# Side-chain swaps in a minibinder against a Corynebacterium thioesterase

The target is a thioesterase from Corynebacterium.

Target sequence: MKIHVPLELRWSDQDANNHVNNVTIVTLLEEVRVRAPKDITDGLRVVRTLEVRYDGELTYGQPVDGYAWISKVDNTSYEVSHELVQNQEVKVFATTIIVALDPDTRRPTPVKGLTDGLP

Starting binder sequence: GRVIFRPLSDDDPDWEVEFVAENFSSARELLRAGQEYLGRPIRRFRVWVDFRTGYAYLRVRKRRRHQ

Structure prediction before any mutation:
């Protein structure tokens, strides 16, 4: 199931070429992931891996729609895929691998809620 | 933190260059540093953290073959 997160760009998000710079886009991807509804609140989660592909430019003045979905679940980690869409085109695609950690030991621990909470 | 440039083998099928940071900061800082070093935007990359050492790595994917 894709979670939809509408995003609001600020004029200051643009660089000198009137495009949202690649560093700022990483912030938007984080916002999409954090704001997506989740049933999971237990434990510590950390991003282990982020991979990003920029297929097009984002510009101020047009809506940006963020999408996120869980694309893979392993024992102690899961993968979240993201798209940023503007003008009906996917402009950015990203994946993150998130590891569930025990907050006391900081060792990997089984992912809870995701296997039961997928729609 | 400090960022170190580490070139990868020309024979690597996927990756052209690696940057390593001793003190991990956000992926944004590593990406910014990598783009500044290369003097160009990075369009395809992977960042990861080695939890044992705390080092962070950014690898830049090779450009498409039709370039």
């Amino acid at each position: 199931m894709k979670i939809h997160v509408p995003l609001e760009l600020r004029w200051s998000d643009q660089d000198a070429n009137n495009h949202v710079n690649n560093v700022t886009i990483v912030t938007l991807l984080e916002e999409v992931r954090v704001r997506a509804p989740k049933d999971i609140t237990d434990g510590l989660r950390v991003v282990r891996t982020l991979e990003v592909r920029y297929d097009g430019e984002l510009t101020y003045g047009q809506p940006v729609d963020g999408y996120a979905w869980i694309s893979k679940v392993d024992n102690t980690s899961y993968e979240v895929s993201h798209e940023l869409v503007q003008n009906q085109e996917v402009k950015v695609f990203a994946t993150t691998i998130i590891v569930a950690l025990d907050p006391d030991t900081r060792r990997p621990t089984p992912v809870k809620g995701l296997t039961d909470g997928l729609p | 933190g400090r960022v170190i440039f580490r070139p990868l083998s020309d024979d690597d099928p996927d990756w052209e260059v690696e940057f390593v940071a001793e003190n991990f900061s956000s992926a944004r800082e590593l990406l910014r540093a990598g783009q500044e070093y290369l003097g160009r935007p990075i369009r395809r990359f992977r960042v990861w953290v080695d939890f044992r050492t705390g080092y962070a790595y950014l690898r830049v994917r090779k450009r498409r073959r039709h370039q």

All structures and binding effects described here are computed predictions, not measurements.

## The paired strands and the binder helix

The first mutant is R43I/F45V/V49Y. In its parent, the starting design, all three positions hydrogen-bond to the target backbone. Binder Arg43 also forms a salt bridge with target Glu57, and binder Phe45 rests on target Val52 and Tyr54. With these swaps in place, the binder is predicted to bind worse, so the parent stays. The backbone bonds survive and binder Tyr49 reaches target Val47 and Arg48, but the salt bridge and the packing on target Tyr54 disappear. Backbone pairing apparently cannot make up for those side chains.

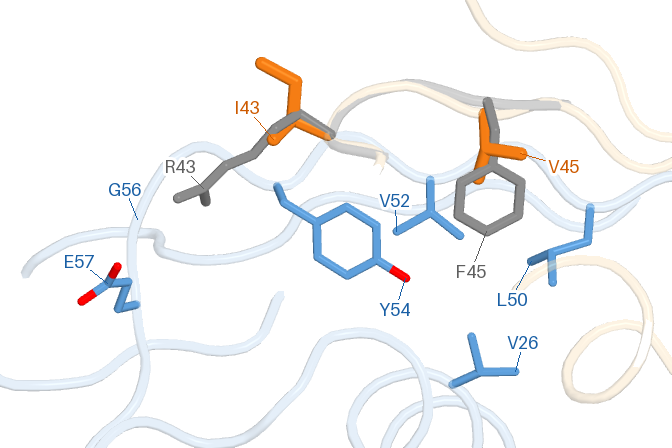
F45V and R43I near target Val52, Tyr54 and Glu57, with old side chains in gray, new ones in orange and target residues in blue. In every panel, a dashed line is a polar contact in that particular model; the text follows the consensus of the predictions, so the two can differ.

R28F/F45W/R46K alters binder Phe45 along with Arg28, which touches target Val23, Val26, Thr27 and Glu30, and Arg46, which meets target Thr49 and Glu51. This mutant is modelled to bind far less strongly than the parent and is dropped. Binder Trp45 gains contact with target Val26 and Leu50, but the hydrogen bond to target Thr27 and the salt bridges to Glu30 and Glu51 are lost. Either those losses or the added bulk could be responsible.

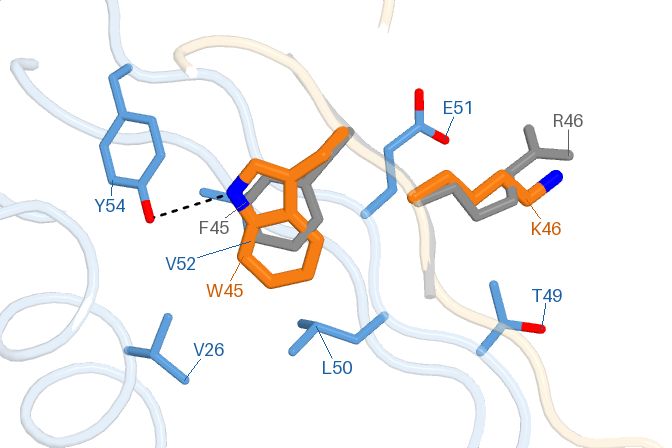
F45W and R46K beside target Val26, Leu50, Glu51 and Tyr54.

A21D/G34A changes a loop residue and a helix residue of the binder, neither in lasting contact with the target. Predicted binding improves, and the mutant becomes the parent. The new residues also stay off the interface, so contacts do not explain the gain. Alanine in place of glycine may steady the helix.

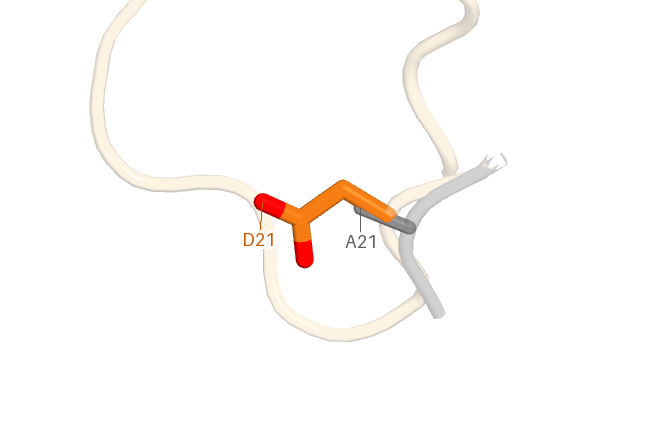
A21D in a binder loop, with no target residue near enough to draw.

R28S/R61Y replaces binder Arg28, which in this parent touches only target Val23, and Arg61, a strand residue salt-bridged to target Glu51. The swaps seem to leave computed affinity intact and are not kept. Binder Ser28 lies against target Val26, while Tyr61 hydrogen-bonds to target Glu51, perhaps replacing what is lost.

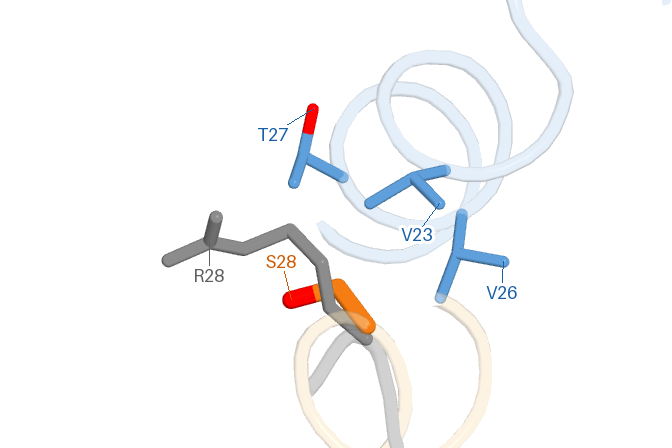
R28S facing target Val23, Val26 and Thr27.

## The loops flanking the paired strand

In R43W/R61K, binder Arg61 again starts out paired with target Glu51, and Arg43 has only its backbone bond to target Tyr54. For predicted binding the pair is neutral, and the parent stands. Binder Trp43 adds packing against target Asn22 and Tyr54, whereas Lys61 holds no stable contact. The effects may cancel, or both may be small.

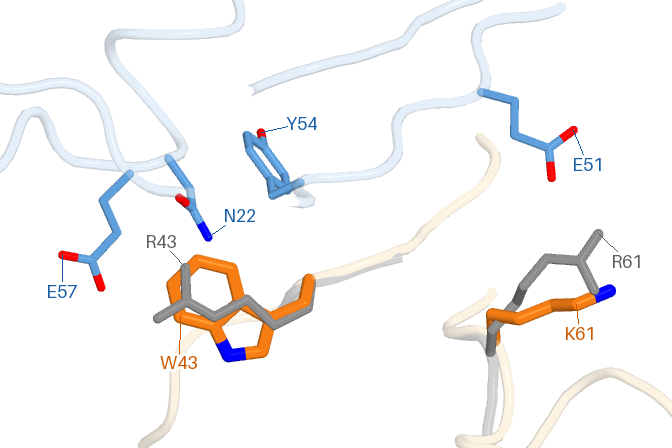
R43W and R61K with target Asn22, Glu51, Tyr54 and Glu57.

D14E/F51E changes binder Asp14, away from the interface, and Phe51, which sits against target Val46, Arg48 and Val99. The expected effect is to leave binding about as it is, and neither swap is retained. Binder Glu14 stays clear and Glu51 only grazes target Val46 and Val99, suggesting that the aromatic ring in this loop contributes little.

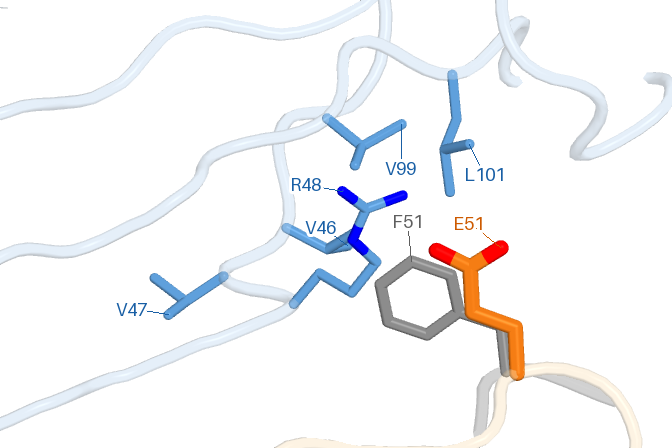
F51E near target Val46, Arg48 and Val99.

## The ends of the helix

P13Y/N23L/Y37R changes one strand position and two helix positions of the binder, none of which engages the target. With these swaps the binder is predicted to bind better, and all three carry forward. Binder Leu23 now lies along target Val47, Arg48, Thr49 and Leu50, and its neighbor Phe24 settles against target Leu29, Glu30 and Arg33. Binder Arg46 and Arg61 lose their salt bridges to target Glu51. The new nonpolar packing probably outweighs that loss, although this mutant does not isolate N23L.

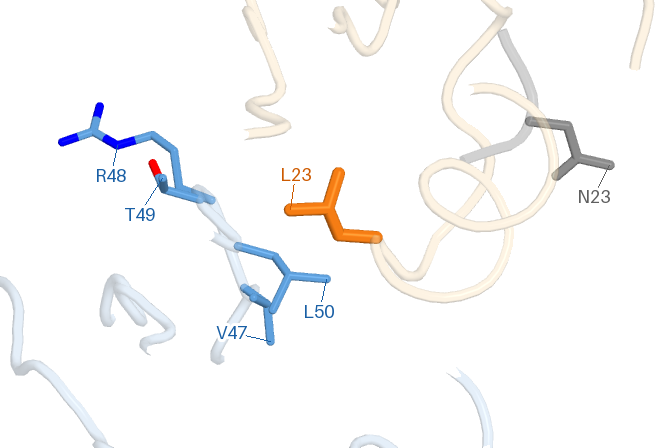
N23L beside target Val47 to Leu50, with the old binder laid onto the new pose.

In D12Y/D14E/E16R/P41R, the three acidic binder residues lie off the interface, and the loop residue Pro41 just brushes target Asn22. The mutant is modelled to bind more strongly and becomes the parent. Binder Arg41 hydrogen-bonds to target Asn22 and the Val20 backbone, and forms a salt bridge with target Glu57. These bonds may help, but so may the distant swaps, which touch nothing on the target yet make the binder more positive.

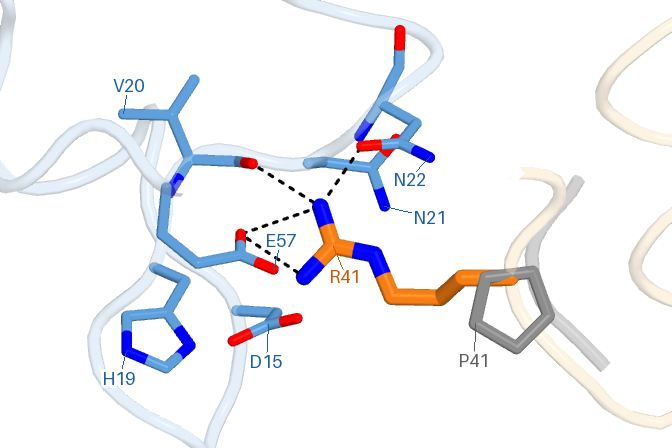
P41R near target Val20, Asn22 and Glu57.

Y12D/R16D/L23D/R41P replaces the noncontacting binder residues Tyr12 and Arg16, along with Leu23 on the target strand and Arg41 at target Val20, Asn22 and Glu57. Predicted binding is greatly weakened, and the mutant is set aside. Binder Asp23 gives up the strand packing and sits near the like charge of target Glu30, while Pro41 loses the polar bonds. An acid in a nonpolar site is a likely cost, though the other swaps may share the blame.

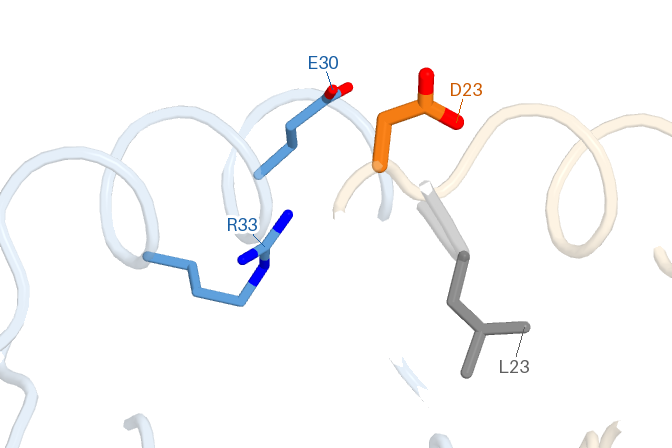
L23D near target Glu30 and Arg33, with the old binder laid onto the new pose.

E18L/E22P/Q35E/R41P also replaces binder Arg41. Of the other binder residues, Glu18 makes no contact, Glu22 lies near target Glu30, and Gln35 hydrogen-bonds to target Asn22. The swaps appear to preserve computed affinity, and the parent stays. Binder Glu35 keeps the hydrogen bond, Pro22 removes a like-charge pairing, and Pro41 hardly reaches the target. The Arg41 bonds are therefore probably either dispensable or compensated.

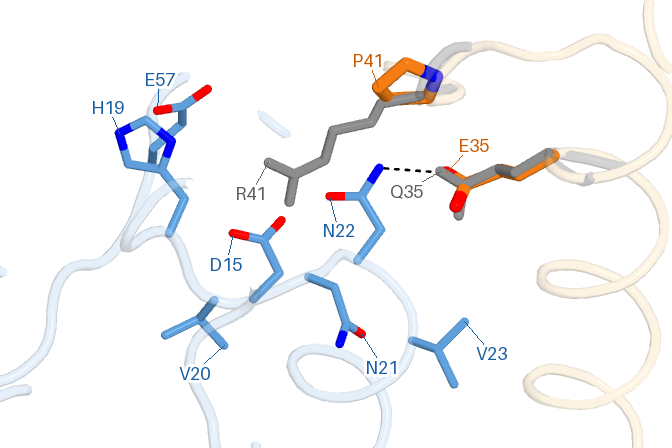
R41P and Q35E around target Val20, Asn22, Val23 and Glu57.

## The contact face of the helix

L23W/R28W/R44Q changes binder Leu23 on the target strand, Arg28 and Arg44. In this parent, Arg28 covers target Val23 and Val26 and bonds to Thr27 and Glu30, while Arg44 meets target Glu51 and Arg53. For predicted binding the set is strongly detrimental, and it is discarded. Both tryptophans keep the packing, and binder Trp23 even hydrogen-bonds to the backbone of target Val47. However, the polar links to target Thr27, Glu30 and Glu51 vanish, and binder Phe24 leaves target Thr96. Larger rings seem a poor trade for these contacts.

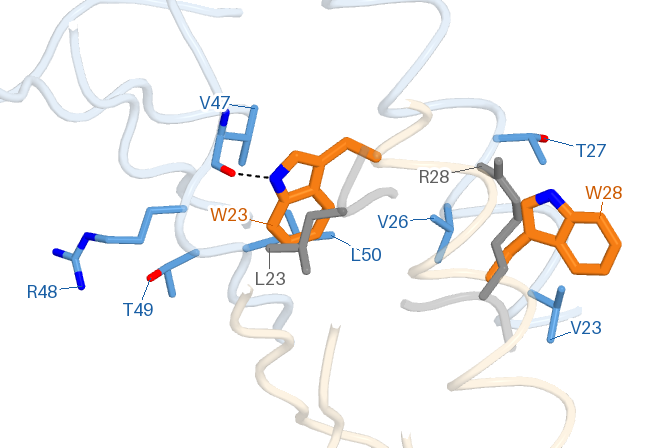
L23W and R28W with target Val23, Val26, Thr27 and Val47 to Leu50.

E14D/L23N restores the starting residues at binder Glu14, off the interface, and Leu23, which spans target Val47 to Leu50. The expected effect is to weaken binding sharply, so the parent is kept. Neither restored residue holds a contact, and binder Phe45 loses target Val26. Because D14E belongs to an earlier neutral mutant, the leucine is very likely the important loss.

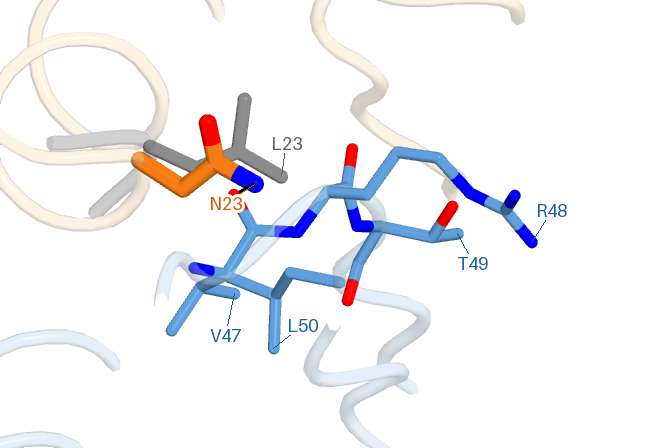
L23N opposite target Val47, Arg48, Thr49 and Leu50.

L23H/R28Y again replaces binder Leu23 on the target strand and Arg28 on the target helix. With these swaps the binder is predicted to bind worse, and they are dropped. Binder His23 only skims target Glu30 and Arg33. Binder Tyr28 touches target Val23 and Thr27 without arginine's polar bonds, and Gln35 loses its bond to target Asn22. Histidine may be too polar to fill the leucine's place.

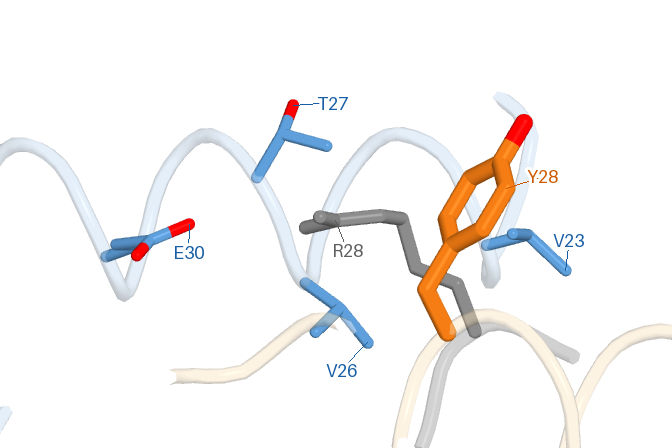
R28Y facing target Val23, Val26, Thr27 and Glu30.

E22N/R28W/Q35L changes binder Glu22 near target Glu30, Arg28 on the same target helix, and Gln35 at target Asn22. The mutant is modelled to bind less strongly than the parent, which remains. Binder Asn22 makes no contact, Trp28 keeps only target Val26, and Leu35 cannot form the hydrogen bond. Binder Leu23 and Phe24 also lose some packing. These losses appear to exceed new contacts elsewhere with target Leu50, Tyr54 and Glu57.

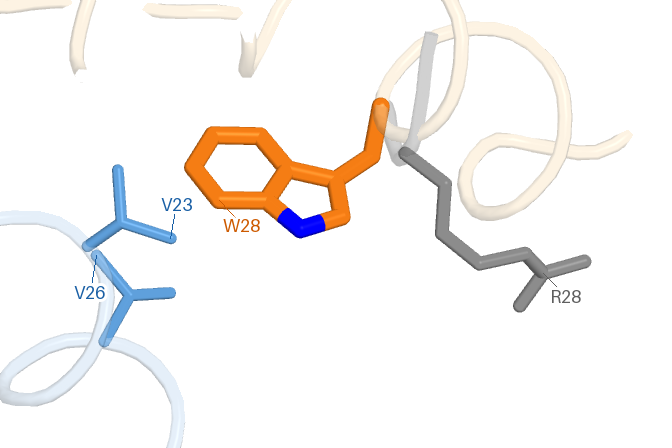
R28W near target Val23 and Val26, with the old binder laid onto the new pose.

## The aromatic contacts, strand and adjoining loops

F24D/I42A/F45Q replaces three nonpolar binder residues. Phe24 nestles among target Leu29, Glu30, Arg33, Leu50 and Thr96, the Ile42 backbone bonds to target Asn22, and Phe45 covers target Val26, Val52 and Tyr54. Predicted binding is much weakened, and the mutant is rejected. Binder Asp24 faces the like charge of target Glu30, and Ala42 makes only glancing contact. Binder Gln45 hydrogen-bonds to target Tyr54 but no longer packs against the valines. Loss of the hydrophobic center is the likely cause.

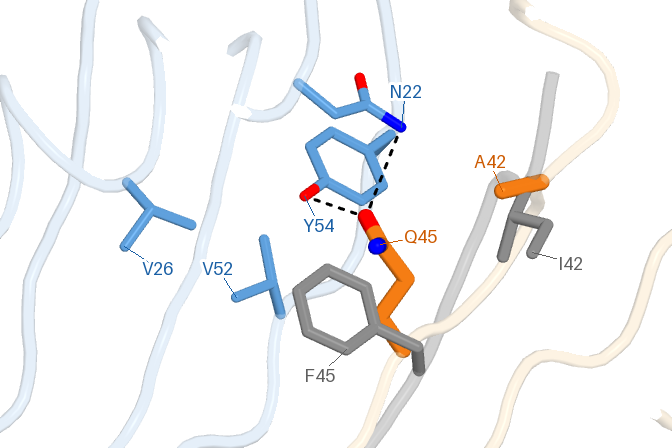
F45Q and I42A beside target Asn22, Val26, Val52 and Tyr54.

E22G/R44V/R46A/V49E changes binder Glu22, near target Glu30, and three strand residues. Arg44 meets target Glu51 and Arg53, Arg46 lies over target Thr49 and Glu51, and Val49 pairs with target Arg48. The swaps greatly diminish computed affinity and are not kept. No reliable bound structure emerges, so contacts cannot explain the result. Stripping positive charge from around target Glu51 may contribute.

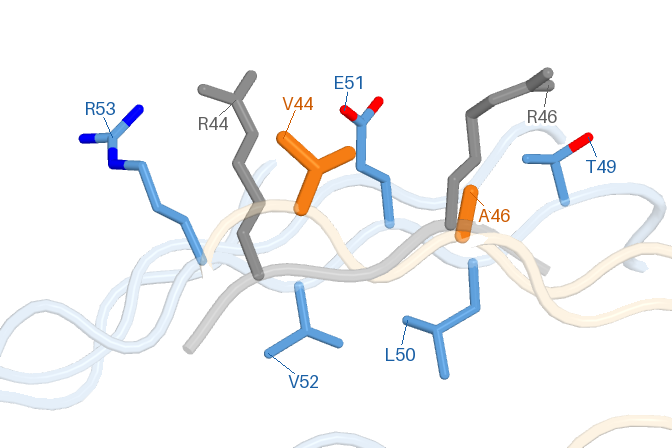
R44V and R46A along target Thr49 to Arg53.

E22M/E36R/R41P/R52E alters the noncontacting binder residues Glu36 and Arg52, together with Glu22 near target Glu30 and Arg41 at target Val20, Asn22 and Glu57. For predicted binding the set is neutral, and the parent stays. Binder Met22 and Pro41 touch the target only lightly, Arg36 and Glu52 stay clear, and Leu23 loses target Leu50. Again, relief of the repulsion from target Glu30 may offset the lost arginine, or neither may matter much.

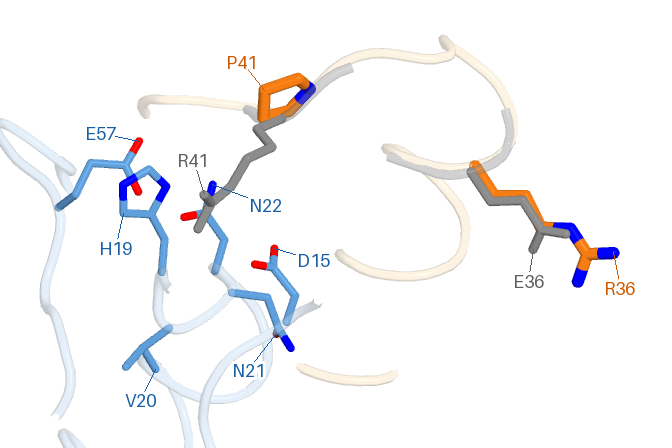
R41P and E36R, with target Val20, Asn22 and Glu57.

## The whole interface

The best design carries D12Y/P13Y/D14E/E16R/A21D/N23L/G34A/Y37R/P41R and is predicted to bind far better than the start, with a confidently modelled interface.

Final binder sequence: GRVIFRPLSDDYYEWRVEFVDELFSSARELLRAAQERLGRRIRRFRVWVDFRTGYAYLRVRKRRRHQ

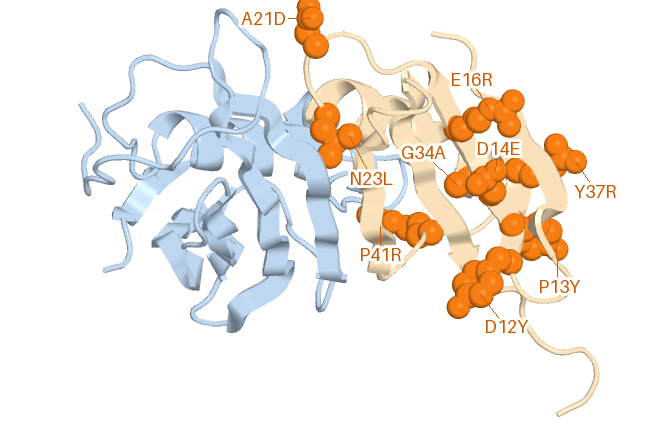
The final complex, with the target in pale blue, the binder in pale orange and side chains that differ from the start as orange spheres.

The predictions favor a binder whose residues 43, 45, 47 and 49 pair with the target backbone from Arg48 to Tyr54, with hydrophobic packing alongside. Leucine at binder position 23 has the strongest support, followed by phenylalanines at 24 and 45, although every swap is tested in combination. Around this center, the models favor binder Arg28 reaching target Thr27 and Glu30, a hydrogen-bonding side chain at 35 for target Asn22, and probably arginines at 44 and 46 near target Glu51. Binder positions 41, 43, 51 and 61 appear more tolerant.

The predictions disfavor polar residues at binder position 23, acids at 23 or 24 beside target Glu30, and valine, glutamine or tryptophan at 45. Aromatic rings at 28 are also best avoided: serine is tolerated there in an early parent, but every mutant with a ring at that position is predicted to bind worse.